Engineer: How does a small helical binder hold a surface where greasy leucine and methionine side chains lie among charged arginines and polar amides? That is the problem at this site on 5-carboxymethyl-2-hydroxymuconate Delta-isomerase from Limnobacter.

The target sequence is: MPQVTIQTSGNLRRLDPDWLMLQVNRTLLNSGLFVEADLKIRVLRCDEFRIGADQFDPAFHGFVAVTVAVLSGRDFTVRERLGQMVQRTVERCVQECAQSMQVQVTTEVVEIQPEMYFKTVLGGSSPA

The starting binder, 63 residues long, is: MTLEEFERAFGDGSPIAFFLLLEAEDPEEARSIAREKLKSGEINIDNLAGTEEEKAAFLRSLQ

Predicted structure:
């Protein structure tokens, strides 16, 4: 842990997913709370999406939705600050490429119970 | 401190300094902590995760 999922509307053609993932992982690493190798992040481009109902305009409306999953046990204030910093990072990245689009950027932080989190490292030399 | 206070204090260096947002209660304490960690070698600017522009902005905010 942590695990980050970024879902983007498929119409954000100028959004660089590699740069976005790097900036978010840098933000998390700079918190001092995590081991770098545990920072797993992915971007899921949603080729099919909708925002609202009859007022949806896919030429001008998009979204970037971020979920940061962490193990439970951190204080509320720490989790709030993680979400705020990730949100600000994503805002900066999206602002660079949004042009004339209206892009909704959201971030949520969710907790995973440690007893329901299972991890194994396969391949290579793994210390036991 | 609030995220807005933190960003006002560290500007474009804010992404480098995220640990200070968690450790300090106000901007002056954050600067004091940062100066001490840099002087002692507890942190090294070259090892912080960020662009060279962000690192430079962070160091300027400590002057």
């Amino acid at each position: 842990m942590p695990q980050v999922t970024i879902q983007t509307s498929g119409n954000l053609r100028r959004l660089d997913p590699d740069w976005l993932m790097l900036q978010v992982n840098r933000t998390l690493l700079n918190s001092g709370l995590f081991v770098e190798a545990d920072l797993k992040i992915r971007v899921l481009r949603c080729d099919e999406f909708r925002i609202g109902a009859d007022q949806f305009d896919p030429a001008f409306h998009g979204f970037v939705a971020v979920t940061v999953a962490v193990l439970s046990g951190r204080d509320f204030t720490v989790r709030e600050r993680l979400g705020q910093m990730v949100q600000r990072t994503v805002e900066r990245c999206v602002q660079e490429c949004a042009q004339s689009m209206q892009v909704q950027v959201t971030t949520e932080v969710v907790e995973i119970q440690p007893e329901m989190y299972f991890k194994t490292v396969l391949g290579g030399s793994s210390p036991a | 401190m609030t995220l807005e206070e933190f960003e006002r204090a560290f500007g474009d260096g804010s992404p480098i300094a995220f640990f200070l947002l968690l450790e300090a209660e106000d901007p002056e304490e954050a600067r004091s902590i940062a100066r001490e960690k840099l002087k002692s070698g507890e942190i090294n600017i070259d090892n912080l995760a960020g662009t060279e522009e962000e690192k430079a902005a962070f160091l300027r905010s400590l002057q």

Analyst: Every structure and outcome here is a computational estimate, and none has been measured. Each design is built on the incumbent, the best so far, and compared with it. Changes always refer to the binder.

Engineer: What happens with p.Met1Glu and p.Leu22Met?

Analyst: The pair is a large predicted loss. Met1 makes a backbone hydrogen bond to the target's Arg81, and Leu22, in the second helix, rests against target Leu33 and Arg81. The variant has no reliably modelled binding position, so neither change can be singled out.

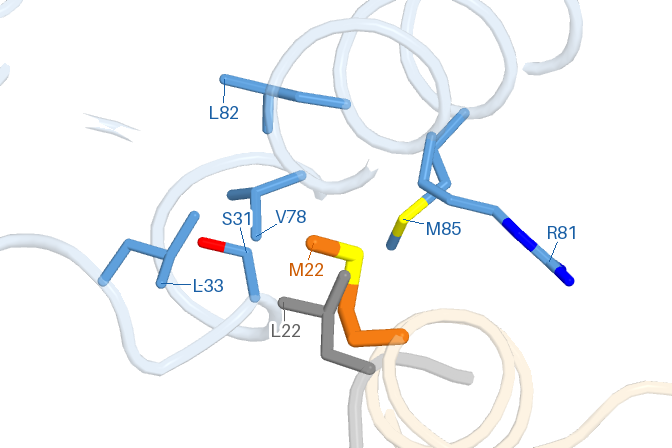
The p.Leu22Met change near target Leu33, Arg81 and Leu82, with the old side chain gray, the new one orange and target residues blue. Only one of the repeated predictions is pictured each time, with dashes for its possible hydrogen bonds; a bond that most other predictions lack is treated as absent in the text.

Engineer: And p.Phe18Val?

Analyst: It comes out behind in the prediction. The ring of Phe18 lies against target Thr27, Asn30, Ser31, Leu82 and Met85. With the smaller valine, the placement becomes uncertain, perhaps because this version of the binder depends on the ring's reach.

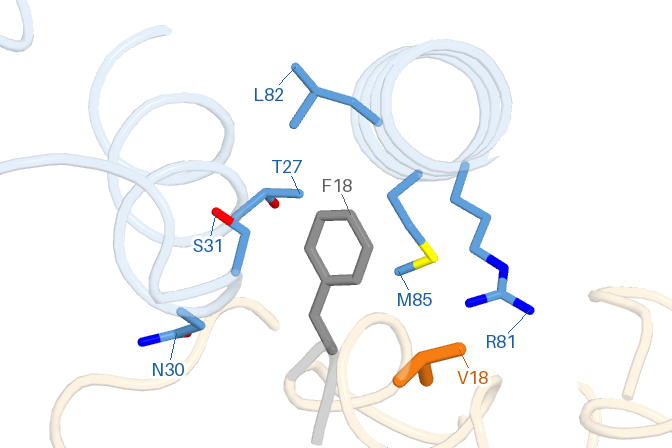
The p.Phe18Val change beside target Thr27, Asn30, Ser31, Leu82 and Met85.

Engineer: What about its neighbor, with p.Phe19Val?

Analyst: That is predicted to be harmful. Phe19 and target Asn30 share a hydrogen bond between their backbones, and the variant finds no dependable fit. Valine has the same backbone groups, so I infer that the side chain helps position them.

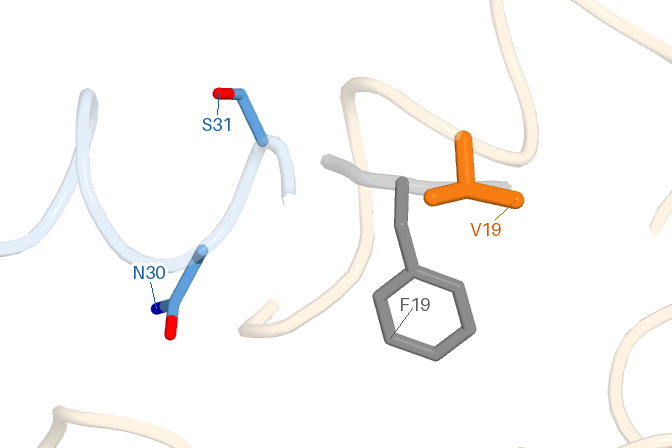
The p.Phe19Val change near target Asn30 and Ser31.

Engineer: How do p.Gly11Pro and p.Leu21Phe fare?

Analyst: Together they are a predicted gain, and both enter the incumbent. Leu21 touches target Arg81 and Met85. Phe21 keeps those contacts, reaches Gln84 and forms a backbone hydrogen bond to Arg81, while Met1 loses its own. A broad ring may suit the hydrocarbon stretches of these long side chains. Loop position 11 makes no lasting target contact either way, but proline could stiffen the loop, so the credit stays with the pair.

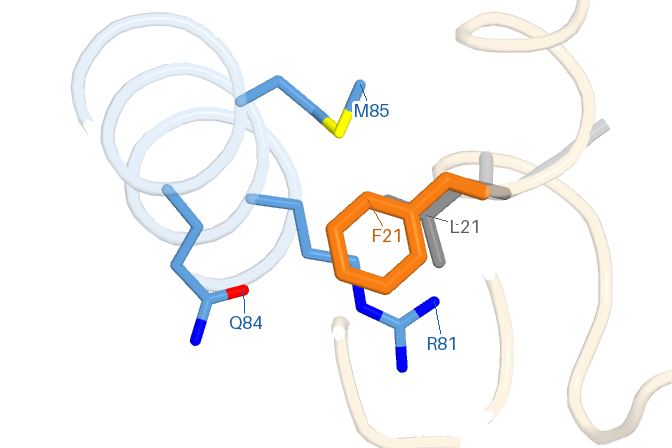
The p.Leu21Phe change beside target Arg81, Gln84 and Met85.

Engineer: What does p.Glu29Gln do?

Analyst: It is predicted to be harmless, with no real gain, so the incumbent stays. This third-helix position has no persistent target contact as either residue, which may be why removing its charge matters little.

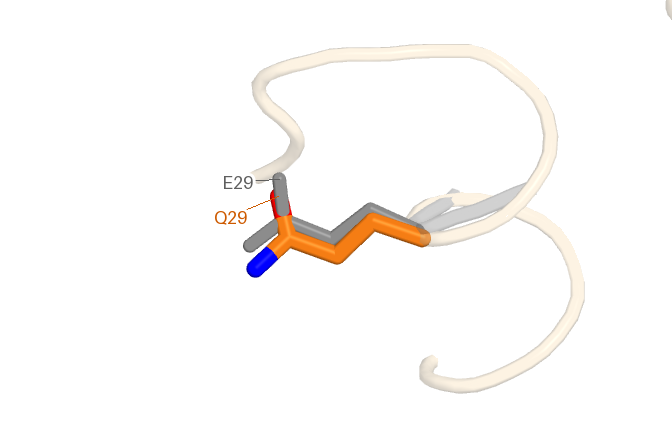
The p.Glu29Gln change, with no target residue close enough to draw.

Engineer: And p.Leu3Pro, in the first helix?

Analyst: It is computed to be unfavorable. Leu3 leans on target Gln84 and Arg88, whereas proline meets only Gln84. Its compact ring probably cannot cover the arginine's hydrocarbon stem.

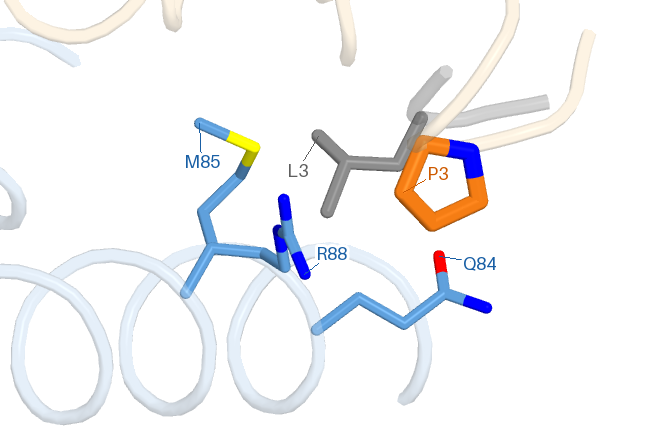
The p.Leu3Pro change near target Gln84, Met85 and Arg88.

Engineer: Suppose we combine p.Phe21Leu with p.Leu22Glu?

Analyst: The design falls far behind in the prediction, with no trustworthy binding arrangement. Phe21 had covered target Arg81, Gln84 and Met85, and Leu22 had met Ser31, Leu33 and Arg81. The starting binder docks with Leu21, so I suspect the charge placed beside greasy Leu33, though it is not tested alone.

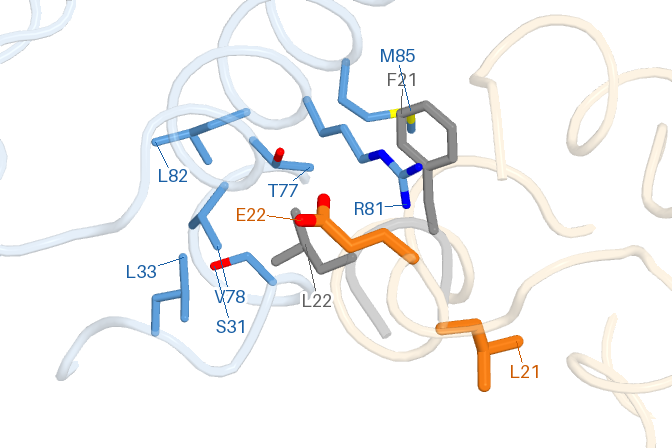
The p.Phe21Leu and p.Leu22Glu changes, overlaid on the earlier design's pose near target Leu33, Arg81 and Met85.

Engineer: What comes of p.Ile16His?

Analyst: A predicted loss. Both residues only graze target Asn30, and the differences appear elsewhere. The binder's Met1 gains a backbone hydrogen bond to target Arg81, Asp12 gains one to Arg92, and Pro15 meets Arg92. However, Leu3 leaves Arg88, Glu7 loses its salt bridge to Arg92, and Pro15 loses its backbone hydrogen bond to Asn30. The binder seems to shift into a poorer fit.

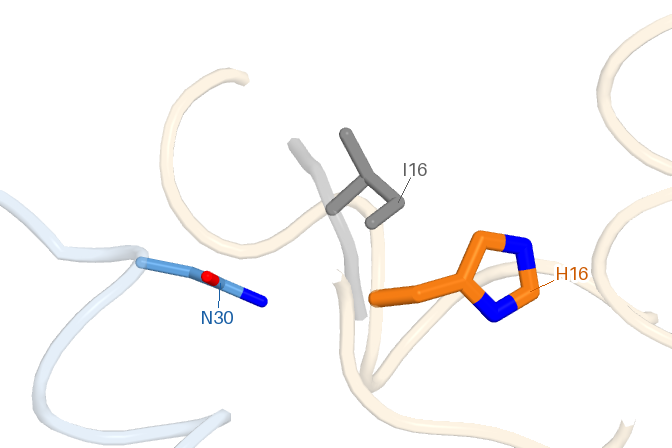
The p.Ile16His change near target Asn30.

Engineer: How about p.Phe19Gln with p.Ala49Ser?

Analyst: They are predicted to diminish binding sharply. Phe19 touches target Ser31, loop residue Ala49 touches Arg26, and both make backbone hydrogen bonds with Asn30. No credible complex emerges with the polar replacements. Disturbing both sides of Asn30 could be the cause, but their shares are unknown.

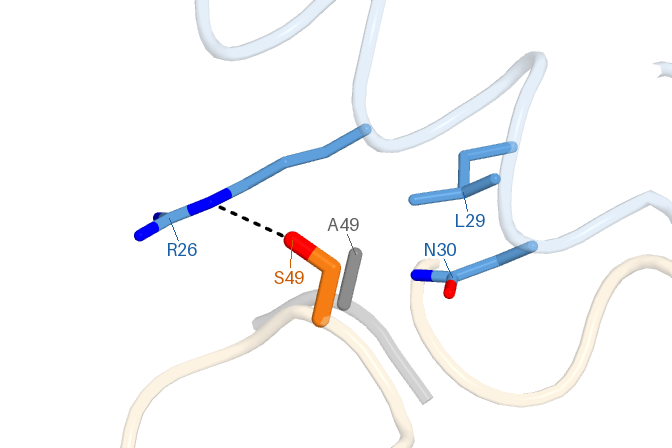
The p.Ala49Ser change near target Arg26, Leu29 and Asn30.

Engineer: And p.Phe21Asp with p.Thr51Glu?

Analyst: That combination is computed to be strongly unfavorable, and its docking is unresolved. Aspartate removes the ring covering target Arg81, Gln84 and Met85, while loop residue Thr51 had only brushed Arg26. Acids might seem natural partners for arginines, but lost nonpolar contact plausibly outweighs any attraction.

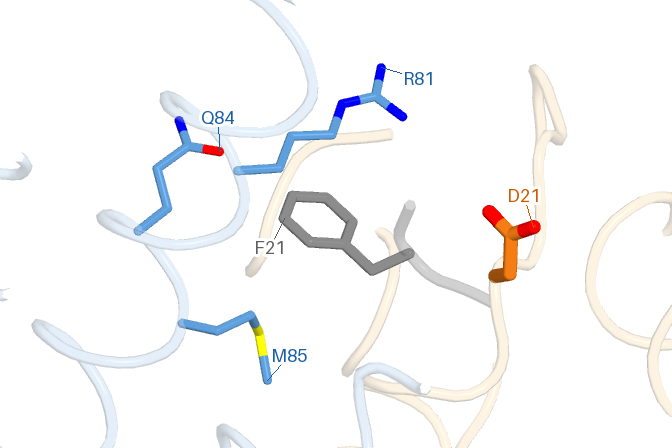
The p.Phe21Asp change, superposed on the earlier design's pose beside target Arg81, Gln84 and Met85.

Engineer: What do p.Pro15Tyr and p.Leu22Tyr give?

Analyst: They give a large predicted loss. Pro15, early in the second helix, makes a backbone hydrogen bond to target Asn30, and Leu22 fits against Ser31, Leu33 and Arg81. The variant cannot be placed with confidence. Either bulky ring might crowd the interface.

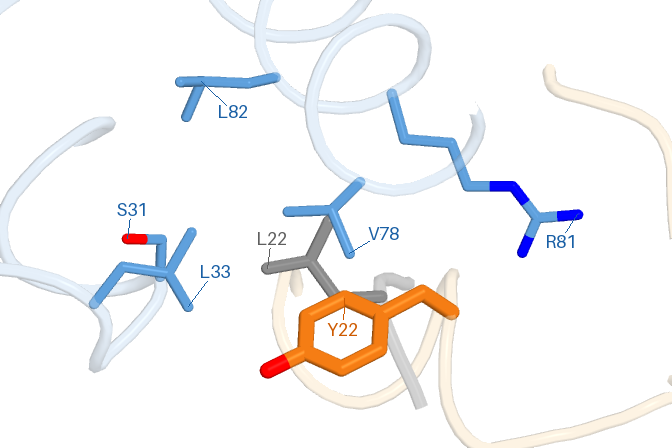
The p.Leu22Tyr change near target Ser31, Leu33 and Arg81.

Engineer: What about p.Leu22Pro alone?

Analyst: It is predicted to be very harmful, leaving no convincing binding position. Proline gives up leucine's reach toward target Ser31, Leu33 and Arg81, and it lacks the backbone NH that a helix uses. Together with the paired changes here, this suggests that leucine's shape and nonpolar character suit the spot.

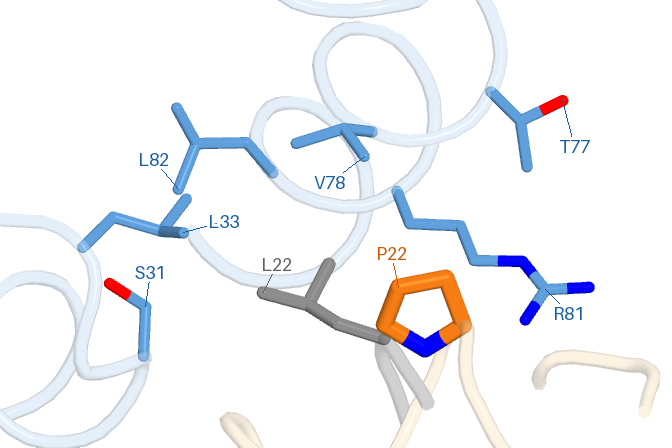
The p.Leu22Pro change, laid over the earlier design's pose near target Ser31, Leu33 and Arg81.

Engineer: How does p.Ala17Gly fare?

Analyst: It is predicted to boost binding greatly and joins the incumbent. Neither residue keeps a contact with the target, so contacts do not explain the result. Glycine usually destabilizes a helix, but losing the methyl group might let this one settle differently.

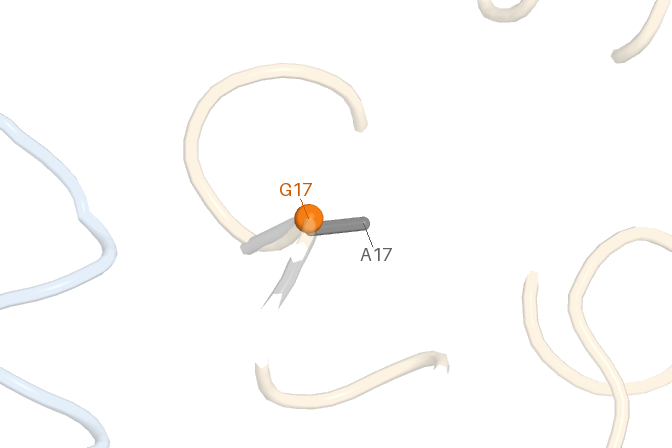
The p.Ala17Gly change, with no target residue near enough to show.

Engineer: And p.Phe18Leu with p.Phe19Tyr?

Analyst: The pair comes out far behind in the prediction. Phe18 had contacted target Thr27, Asn30 and Met85, and Phe19 had its backbone bond with Asn30. The variant has no reliable placement, so I cannot separate the reshaped side chain at 18 from the added hydroxyl at 19.

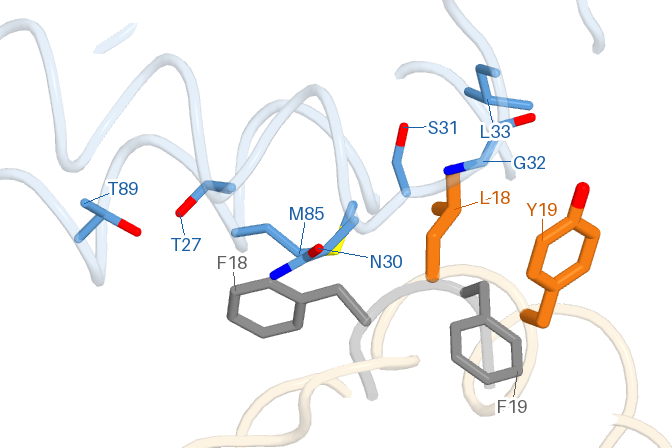
The p.Phe18Leu and p.Phe19Tyr changes, overlaid on the earlier design's pose near target Thr27, Asn30, Ser31 and Met85.

Engineer: What does p.Phe18Val do on the present incumbent?

Analyst: Here it comes out ahead in the prediction and is carried forward. Valine keeps the contacts with target Thr27, Asn30 and Met85 and adds Ser31. The binder's Phe6 now meets Met85, Ser14 hydrogen-bonds to Arg92 and Phe21 reaches Gln84, although Leu22 leaves Met85. The same change was a predicted loss before Pro11, Gly17 and Phe21 were present. Perhaps they reposition the helix so that a smaller side chain allows a closer approach.

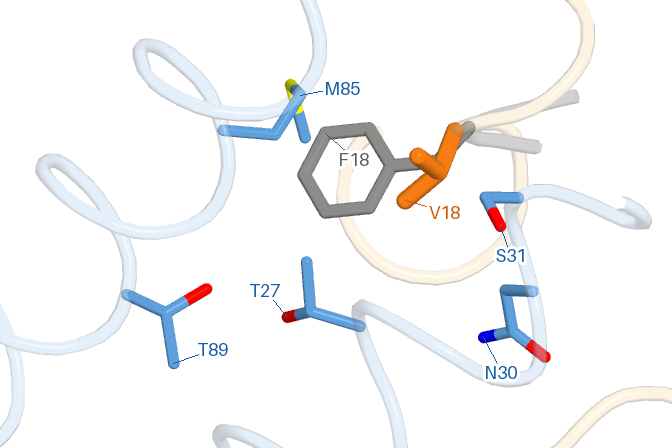
The p.Phe18Val change beside target Thr27, Asn30, Ser31 and Met85.

Engineer: What about p.Val18Phe with p.Ala49Leu?

Analyst: They are computed to be highly unfavorable. Leu49 keeps alanine's contacts with target Arg26 and Asn30 and adds Leu29, but position 18 loses Ser31. The binder's Phe6 also loses Met85, Ser14 loses Arg92 and Leu22 loses Leu82. Restoring Phe18 alone would return to the previous incumbent, a smaller step back, so Leu49 probably adds a cost despite its extra contact.

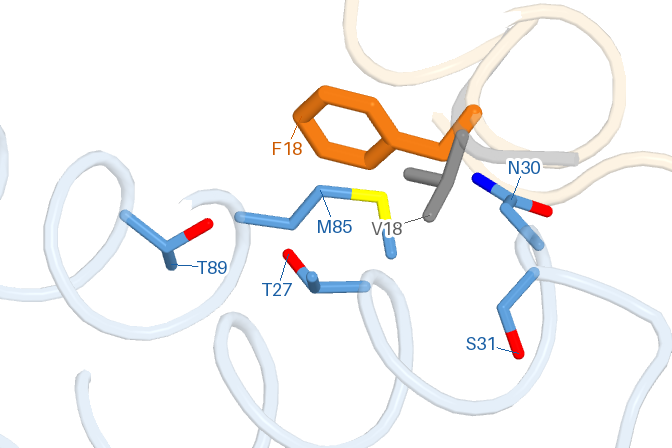
The p.Val18Phe change beside target Thr27, Asn30, Ser31 and Met85.

Engineer: And p.Leu48Ile?

Analyst: It is predicted to diminish binding. Leu48, in a loop, sits against target Asn30, which isoleucine only skims. Branching closer to the backbone probably moves its bulk away from that residue.

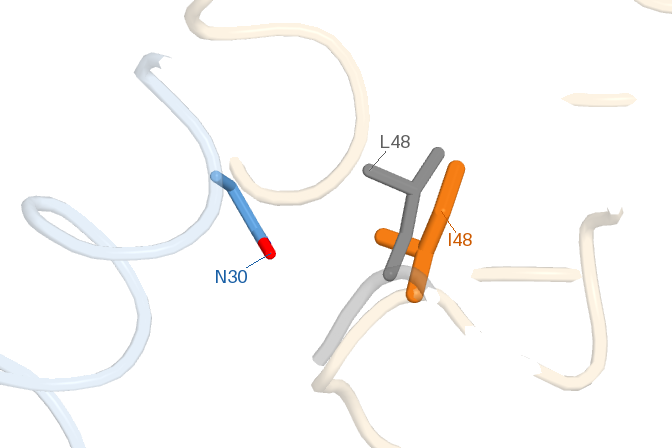
The p.Leu48Ile change near target Asn30.

Engineer: Which design is best overall?

Analyst: The one carrying p.Gly11Pro, p.Ala17Gly, p.Phe18Val and p.Leu21Phe. It is far ahead of the start in the prediction, and its interface is modelled with confidence.

Its sequence is: MTLEEFERAFPDGSPIGVFLFLEAEDPEEARSIAREKLKSGEINIDNLAGTEEEKAAFLRSLQ

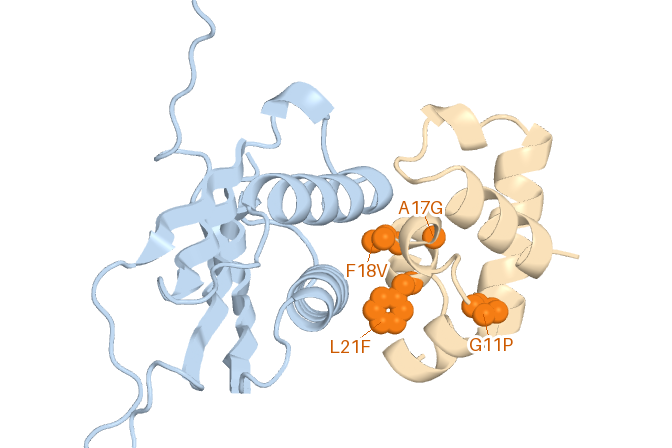
The whole final complex, with the target pale blue, the binder pale orange and side chains that differ from the start as orange spheres.

Engineer: So what does this target want from a binder?

Analyst: The predictions favor a largely nonpolar helix face supported by backbone hydrogen bonds. Target Asn30 bonds to the backbones of the binder's Pro15, Phe19 and Ala49, with Leu48 alongside. Phe21 covers target Arg81, Gln84 and Met85, and Leu22 meets Leu33 and Leu82. Compact Val18 is preferred once Pro11, Gly17 and Phe21 are in place. Toward the edge, the binder's Leu3 covers target Arg88, Glu4 and Glu7 form salt bridges with it, and Glu7 and Ser14 engage Arg92.

The predictions argue against proline at binder positions 3 or 22, histidine at 16, and valine at 19 or isoleucine at 48. With less certainty, because those changes come in pairs, they also disfavor acids at 21 or 22, tyrosine at 15 or 22, polar groups at 19, and anything larger than alanine at 49.